Interviewer: The target is methionyl-tRNA formyltransferase from Micrococcales, possibly a single domain of it: MIVAYGGLVREPLLSTPARGWINLHFSLLPRWRGAAPVQRSIMAGETVTGASVFRLERGMDTGPVFAVEERPTGAHETAGDVLHALAMQGADLLVRTVDGIAAGSAVARPQEGEPTLAPKTSIADGRIDWARPADAVLAQIRGVTPEPGAFTSVDDVRVKVHRAAELRDAAPLDPGRIESVGGAVMVGTTSHPVELIQVQPAGKKPMPAADWWRGVTTRDITAR

The starting minibinder has 85 residues: MKLYILVYFDTDDEEIFKNFVKRLRKKLRKLIKKLAKENGETEEEVFSSFIFIIGVDSKSIDELDEKFVYIFKGDSESFKDFFKE

Predicted starting complex, target first:
Amino acid sequence: MIVAYGGLVREPLLSTPARGWINLHFSLLPRWRGAAPVQRSIMAGETVTGASVFRLERGMDTGPVFAVEERPTGAHETAGDVLHALAMQGADLLVRTVDGIAAGSAVARPQEGEPTLAPKTSIADGRIDWARPADAVLAQIRGVTPEPGAFTSVDDVRVKVHRAAELRDAAPLDPGRIESVGGAVMVGTTSHPVELIQVQPAGKKPMPAADWWRGVTTRDITAR
Amino acid sequence: MKLYILVYFDTDDEEIFKNFVKRLRKKLRKLIKKLAKENGETEEEVFSSFIFIIGVDSKSIDELDEKFVYIFKGDSESFKDFFKE
Repeated sequence: MIVAYGGLVREPLLSTPARGWINLHFSLLPRWRGAAPVQRSIMAGETVTGASVFRLERGMDTGPVFAVEERPTGAHETAGDVLHALAMQGADLLVRTVDGIAAGSAVARPQEGEPTLAPKTSIADGRIDWARPADAVLAQIRGVTPEPGAFTSVDDVRVKVHRAAELRDAAPLDPGRIESVGGAVMVGTTSHPVELIQVQPAGKKPMPAADWWRGVTTRDITAR
Repeated sequence: MKLYILVYFDTDDEEIFKNFVKRLRKKLRKLIKKLAKENGETEEEVFSSFIFIIGVDSKSIDELDEKFVYIFKGDSESFKDFFKE
């Protein structure tokens, strides 16, 4: 039998006897209900996330929670890094929860607080919005890395940005304005610039941003 | 008693998914052995108490990615496969 999303847990299955269905979700419920909790947490600039094991009910990620485990999000971690770590913690949390249910000691409690939603990411989420503060730009890049990937357009070429860092002490640049100073390739935001470290022009391998910029022939360009 | 376990795991990274499944199987094997001893049952009898649905990549029916779906029913064939390395 192939299990389809939602198909196994419709009303007749929810009334199947005993303990019901339990789910593992990669957020601190009720925060980030939906398909992309890790990505949306990072894009929002959050510094703590976690995993929740809960009982399935009709609403998406709305059922009572058996167990939660928090995890600090590192300042430079991407969604890929965080998802890998939460997957390992979540496997352990899930098995401990099953053990508690089998022993009759596990208690599921209703979710409390204001829910937030984590809709599935799309390619549009990867288009870097340089018209934001540097911290928000970097959170966007981290939150869509590696999938769907952060990108911008320079001289009509799509360029993935795999790694970037802030330059708090650099002189301001207009949002999207690209300059090279001392070998650092910088892009303006609404606050301080962001340094591009590793990029990947369409059709090429990833490379240091400085190497890429030396190959760009037009110097009066705005990233978009 | 049957306990239905559903894991939503939304990733395009096959390696993260494989590592999750590997860790989960290892931990569940230990739990099944523990419960079998405590309940005076065989490991297969304990395993038959579970239906595992792992790697559903979306909470939308239209976004199912079969590439990351592992289903372990509580039957003899799934039991042998689950305990296989």

What does the site look like?

Designer: The binder's first strand pairs with a target strand around Ile22, while its first helix lies against the target helix spanning Leu83 to Ala102. Loops make further contacts nearby. All structures and binding outcomes here are computed predictions, not measurements.

Interviewer: Each trial is compared with the best design so far, the reference. What do the binder substitutions Ile5Val and Tyr8Trp do?

Designer: The predicted effect is neutral, so the starting design remains the reference. On the first strand, the shorter valine keeps target Ile22 and Leu94 but loses Val98. Tryptophan packs against target Ala4, where tyrosine only grazed Asn23 and Phe26.

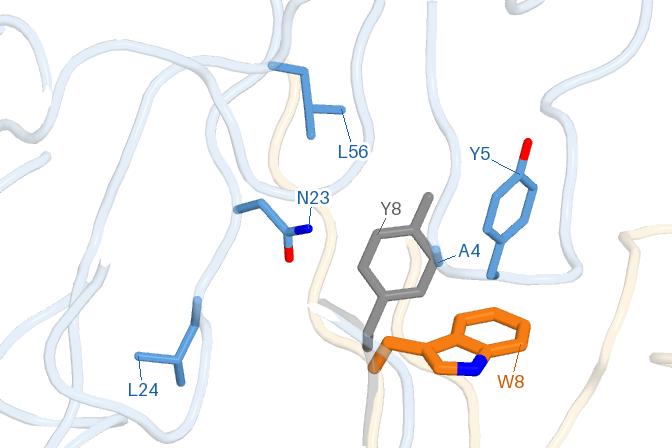
Tyr8Trp near target Ala4, Asn23 and Leu24, with the old side chain gray, the new one orange and target residues blue. Each close-up shows one of several predicted models, with close polar atoms joined by dashes; the text counts only contacts that most of the models share.

Interviewer: And Lys27Trp with Lys59Leu?

Designer: Their predicted effect is strongly negative, and no reliable pose emerges. In the reference, helical Lys27 forms a salt bridge with target Asp92, and loop residue Lys59 forms one with Asp61. Hydrophobic replacements can supply neither, which may explain the result.

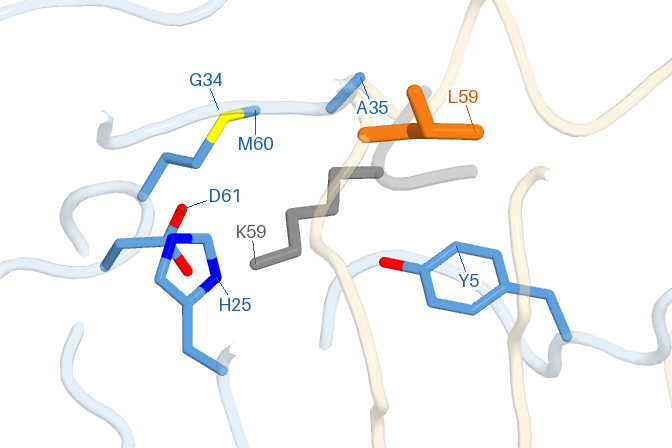
Lys59Leu near target Tyr5, His25 and Asp61.

Interviewer: What about Arg23Lys and Ile71Pro?

Designer: The prediction is essentially unchanged. Lysine preserves the helix's positive charge, its salt bridge to target Asp92 and its contacts with Met88 and Ala91. Position 71, on the third strand, gives up only marginal contact, though the pose shifts.

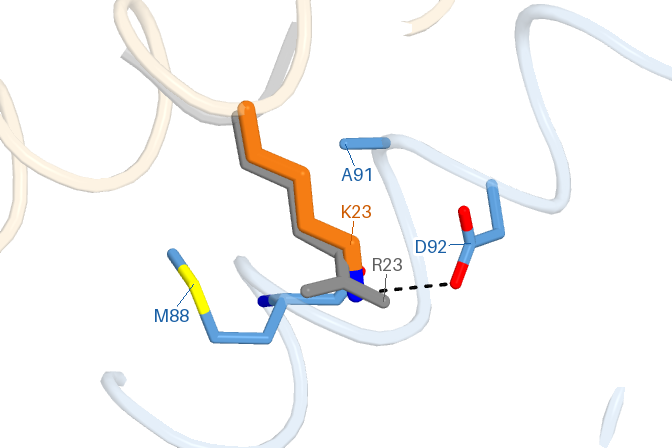
Arg23Lys near target Met88, Ala91 and Asp92.

Interviewer: How do Tyr4Asn and Asp10Pro fare?

Designer: The predicted effect is positive, making this the new reference. Asn4 retains strand pairing with target Ile22 and packing on Trp21, but loses the backbone bond to Gly20. In the following loop, Pro10 trades a salt bridge with target Lys120 for packing against Phe26, Pro37 and Leu83. That nonpolar patch plausibly suits proline's ring, although neither substitution is tested alone.

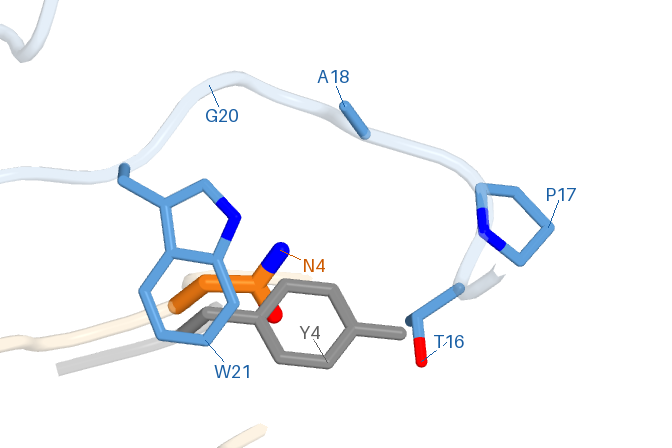
Tyr4Asn near target Ala18, Gly20 and Trp21.

Interviewer: What happens with Leu6Met and Ile53Pro?

Designer: Here the predicted effect is negative, and the pose moves. Met6 keeps the strand pairing and exchanges target Ala4 for Val9, while Pro53 still touches Trp21. The contacts explain little, but proline lacks a backbone amide hydrogen and may disturb the binder's second strand.

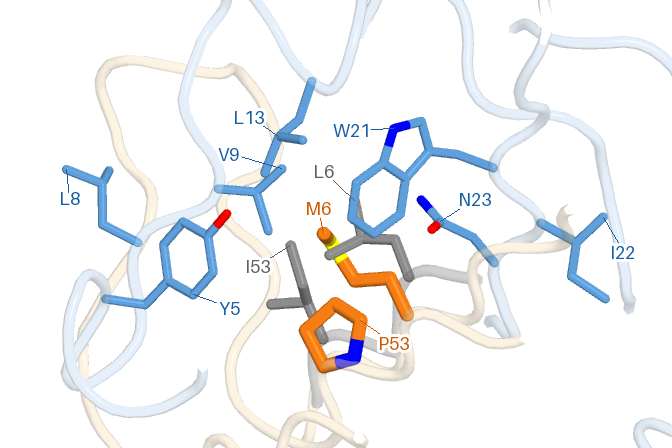
Leu6Met and Ile53Pro near target Val9, Trp21 and Asn23.

Interviewer: And Phe20Met with Lys59Arg?

Designer: This pair has a positive predicted effect and joins Asn4 and Pro10 in the reference. On the helix, Met20 keeps target Ala87 and reaches Leu83 in place of Leu24 and Ala91. Arg59 only brushes the target, where lysine by now has no stable contact. Binder Thr11 and Asp12 gain hydrogen bonds to target Glu147, and Asp12 a salt bridge to Lys120. Flexible methionine may let that loop settle, but the credit belongs to the pair.

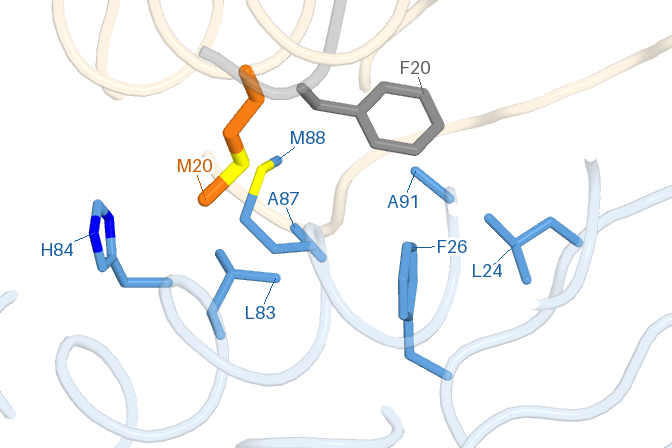
Phe20Met near target Leu24, Leu83, Ala87 and Ala91.

Interviewer: What do Ile5Val and Leu6Gln bring?

Designer: A neutral predicted effect, leaving the reference in place. Val5 still packs against target Ile22 and Leu94. Gln6 loses target Val9 and Leu56 but keeps its backbone bonds, suggesting that strand pairing matters more there than hydrophobic bulk.

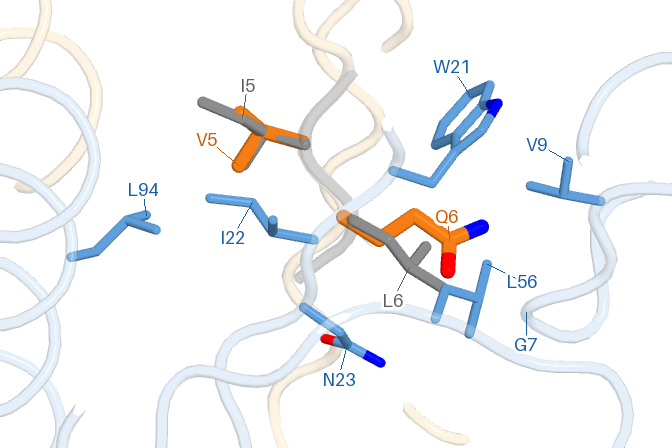
Leu6Gln and Ile5Val near target Trp21, Ile22 and Leu94.

Interviewer: How about Tyr8Leu and Ser58Ala?

Designer: The predicted effect is negative. Leu8 makes only glancing contact, as tyrosine did. Ala58, in a loop, lacks the hydroxyl that bonded to the backbone of target Gly6. The pose shifts and binder Asp12 loses its bonds to target Lys120 and Glu147, so weaker loop anchoring may be responsible.

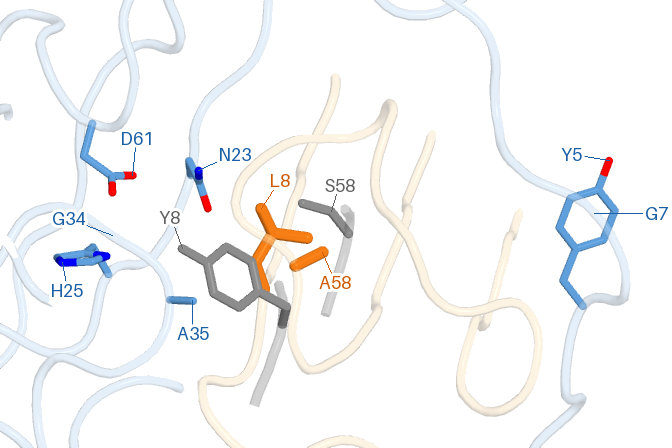
Tyr8Leu and Ser58Ala near target Tyr5, Gly7 and Asn23.

Interviewer: And Asp13Ser with Leu31Arg?

Designer: The predicted effect turns out strongly negative. Loop position 13 stays on the fringe of target Glu147. Arg31 gains a salt bridge to target Asp99 but drops leucine's contact with Val98, while binder Lys34 loses its own bridge to Asp99. The helix seems to sacrifice hydrophobic packing merely to swap charge partners.

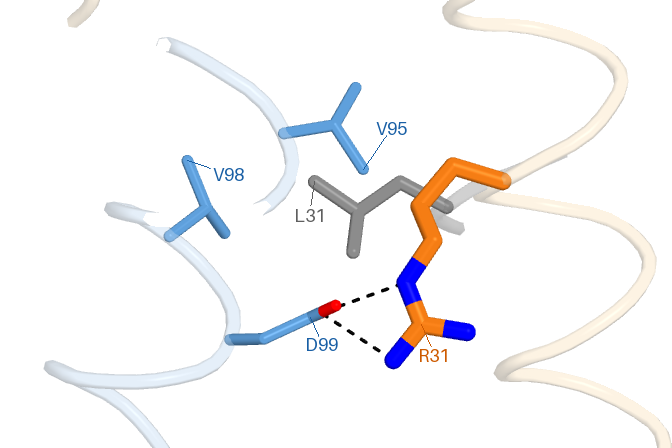
Leu31Arg near target Val95, Val98 and Asp99.

Interviewer: What comes of Met20Leu and Ile51Leu?

Designer: Together they have a negative predicted effect. Branched Leu20 keeps target Ala87 but loses Leu83, and second-strand position 51 moves from target Arg19 to Trp21. The pose changes and binder Thr11 and Asp12 lose their bonds, consistent with methionine supporting that loop.

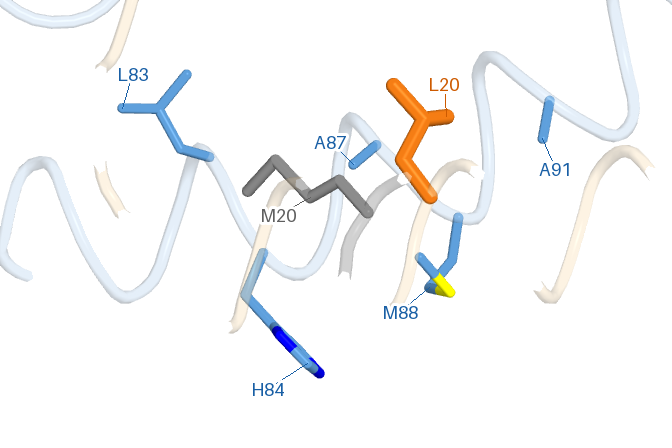
Met20Leu near target Leu83 and Ala87.

Interviewer: What about Lys2Met and Asp12Ala?

Designer: In the prediction, the effect is negative. Met2, early in the first strand, keeps packing on target Arg19 and removes a like-charge pairing. Ala12, however, loses the salt bridge to target Lys120 and the backbone bond to Glu147, which probably outweighs any relief from repulsion.

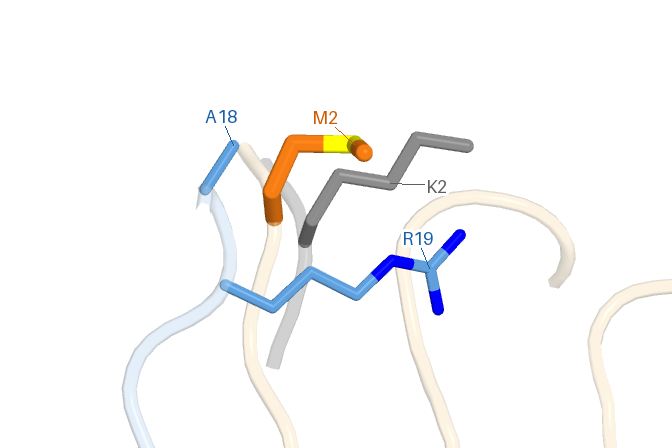
Lys2Met near target Ala18 and Arg19.

Interviewer: And Lys2Trp with Leu35Asn?

Designer: Their predicted effect is negative. Bulky Trp2 only skims target Arg19, against which lysine packed. On the helix, polar Asn35 gives up leucine's light touch on target Ala102. These small losses do not clearly explain the outcome.

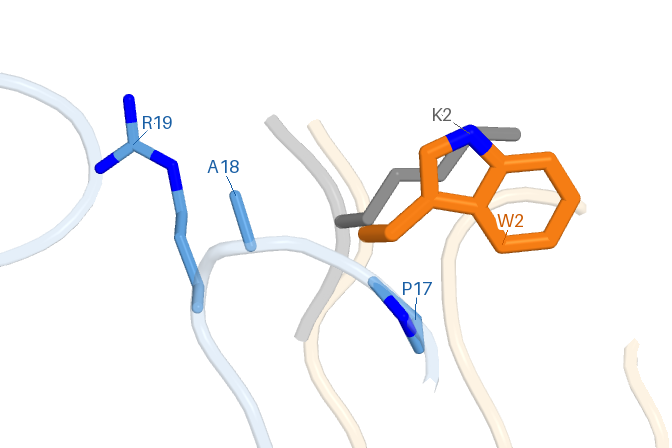
Lys2Trp near target Pro17, Ala18 and Arg19.

Interviewer: How do Arg59Trp and Ile71Lys compare?

Designer: The predicted effect is on the negative side. Trp59 grazes target Gly6 as arginine did, and position 71 has no lasting contact either way. Binder Thr11 and Asp12 lose their hydrogen bonds to target Glu147, so the cost may be indirect.

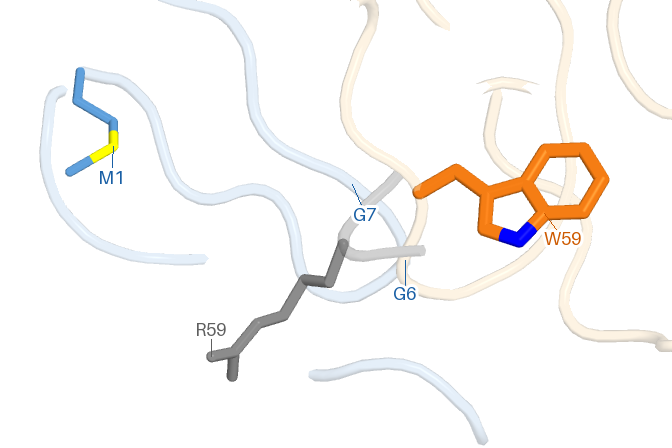
Arg59Trp near target Met1, Gly6 and Gly7.

Interviewer: What do Val7Phe and Leu35Glu do?

Designer: They produce a strongly negative predicted effect. Phe7 adds target Phe26 to valine's contact with Leu24, but its ring may crowd the paired strands. Glu35 puts a negative charge beside target Asp99. Either could be responsible.

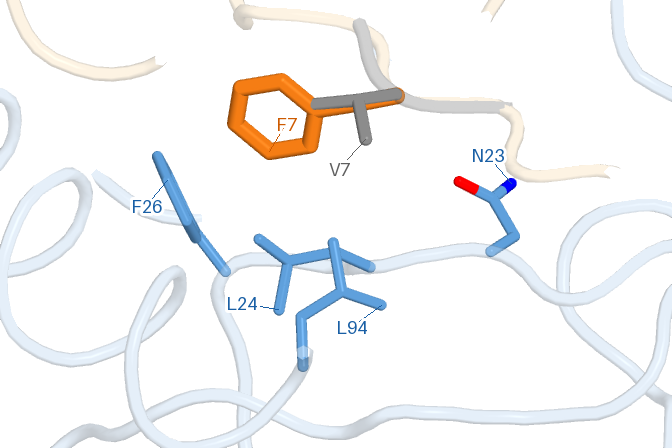
Val7Phe near target Leu24 and Phe26.

Interviewer: And Leu6Asn with Val7Met?

Designer: The predicted effect is sharply negative. Asn6 keeps the strand pairing and bonds to target Asn23, but loses Val9 and Leu56, as the tolerated glutamine does. Met7 extends to target Leu94, the pose shifts, and binder Thr11 and Asp12 lose polar contacts. A larger residue at 7 is again suspect, though asparagine also tends to disfavor strands.

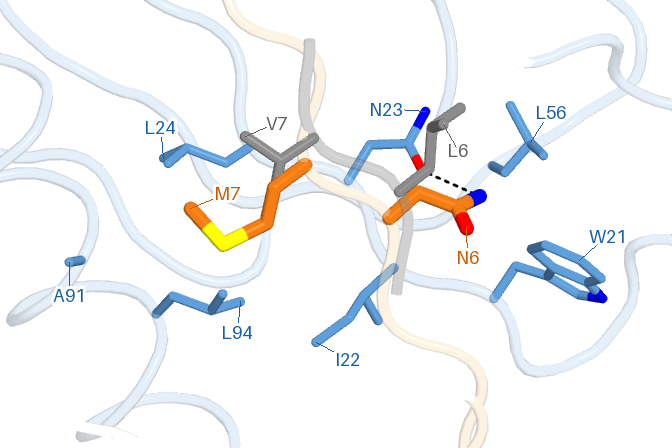
Leu6Asn and Val7Met near target Asn23, Leu24 and Leu94.

Interviewer: What about Leu6Tyr and Ser58Asp?

Designer: For this pair the predicted effect is negative. Tyr6 preserves the backbone bonds while losing target Val9 and Leu56. Asp58 loses serine's hydrogen bond to target Gly6. That loss also accompanies Ser58Ala, making it a plausible cause.

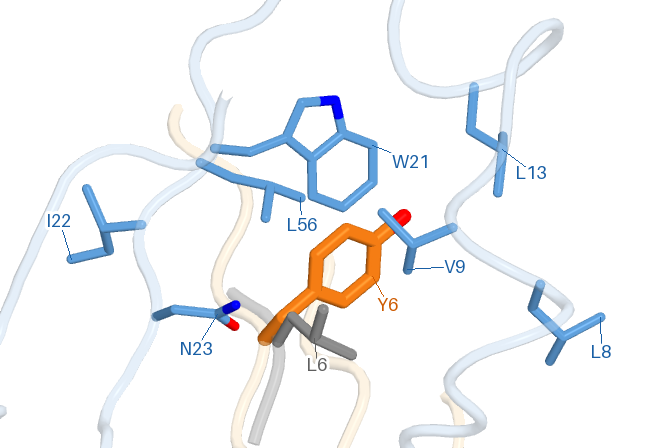
Leu6Tyr near target Val9, Trp21, Asn23 and Leu56.

Interviewer: How do Asp13Tyr and Leu31Lys fare?

Designer: The predicted effect is heavily negative. Tyr13 gains packing on target Gly80, Leu83, Pro146 and Glu147. Lys31 abandons target Val95 and Val98 for a salt bridge with Asp99, and the pose shifts. Charge at 31 again looks costly, although both trials placing it there also replace Asp13.

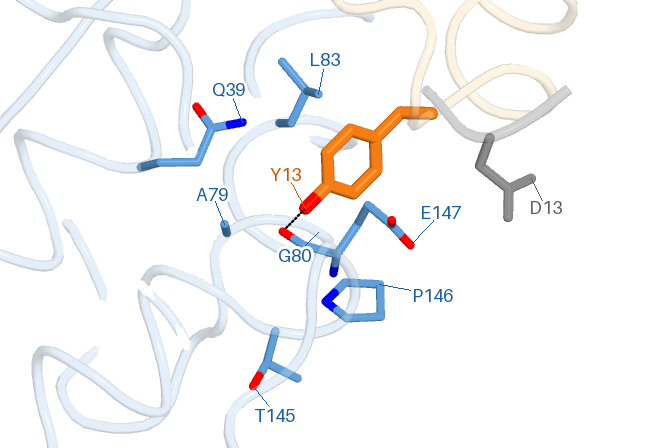
Asp13Tyr near target Gly80, Leu83, Pro146 and Glu147.

Interviewer: And Leu6Val with Ile53Met?

Designer: The predicted effect is neutral, and the reference stands. Strand-friendly Val6 keeps the backbone bonds despite losing target Val9 and Leu56. Met53 retains target Trp21 but loses Leu8. Those outer contacts appear dispensable.

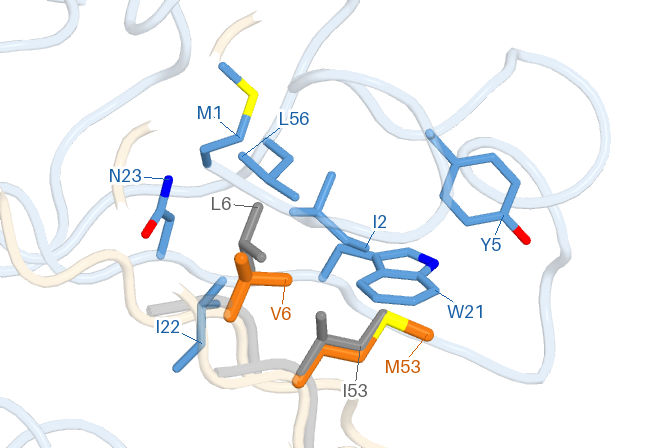
Leu6Val and Ile53Met near target Trp21, Ile22 and Asn23.

Interviewer: Which design comes out best?

Designer: The one carrying Tyr4Asn, Asp10Pro, Phe20Met and Lys59Arg, which ranks above the start and has a confidently predicted interface: MKLNILVYFPTDDEEIFKNMVKRLRKKLRKLIKKLAKENGETEEEVFSSFIFIIGVDSRSIDELDEKFVYIFKGDSESFKDFFKE

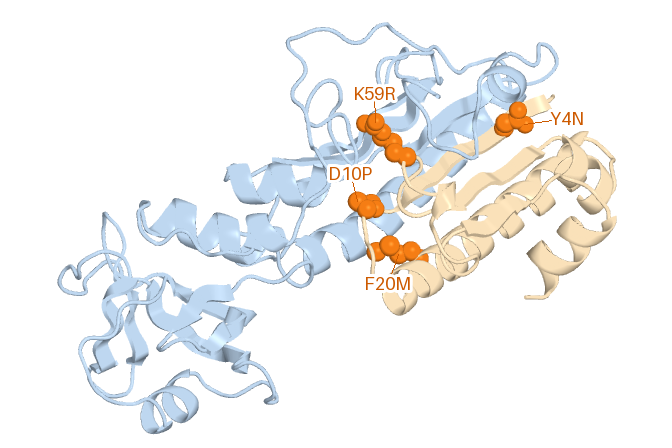
The final complex, with the target pale blue, the binder pale orange and side chains that differ from the start as orange spheres.

Interviewer: What does this target want from a binder?

Designer: Because substitutions come in pairs, single-position preferences are inferences. The predictions favor a strand whose positions 4 and 6 pair with target Gly20, Ile22 and Leu24, with isoleucine or valine at 5 and compact valine at 7. Position 6 tolerates leucine, valine or glutamine.

In the loops, they favor Pro10 against target Phe26, Pro37 and Leu83, Thr11 and Asp12 bonding around target Glu147 and Lys120, Ser58's hydroxyl at target Gly6, and arginine at 59. Along the helix, they favor flexible Met20, positive Lys27 facing target Asp92, and hydrophobic Leu31 against target Val95 and Val98.

They disfavor bulk at 7, charge at 31, an acid at 35 and proline at 53. Extra contacts do not guarantee better predicted binding, particularly when the helix packing or loop bonds are lost in exchange.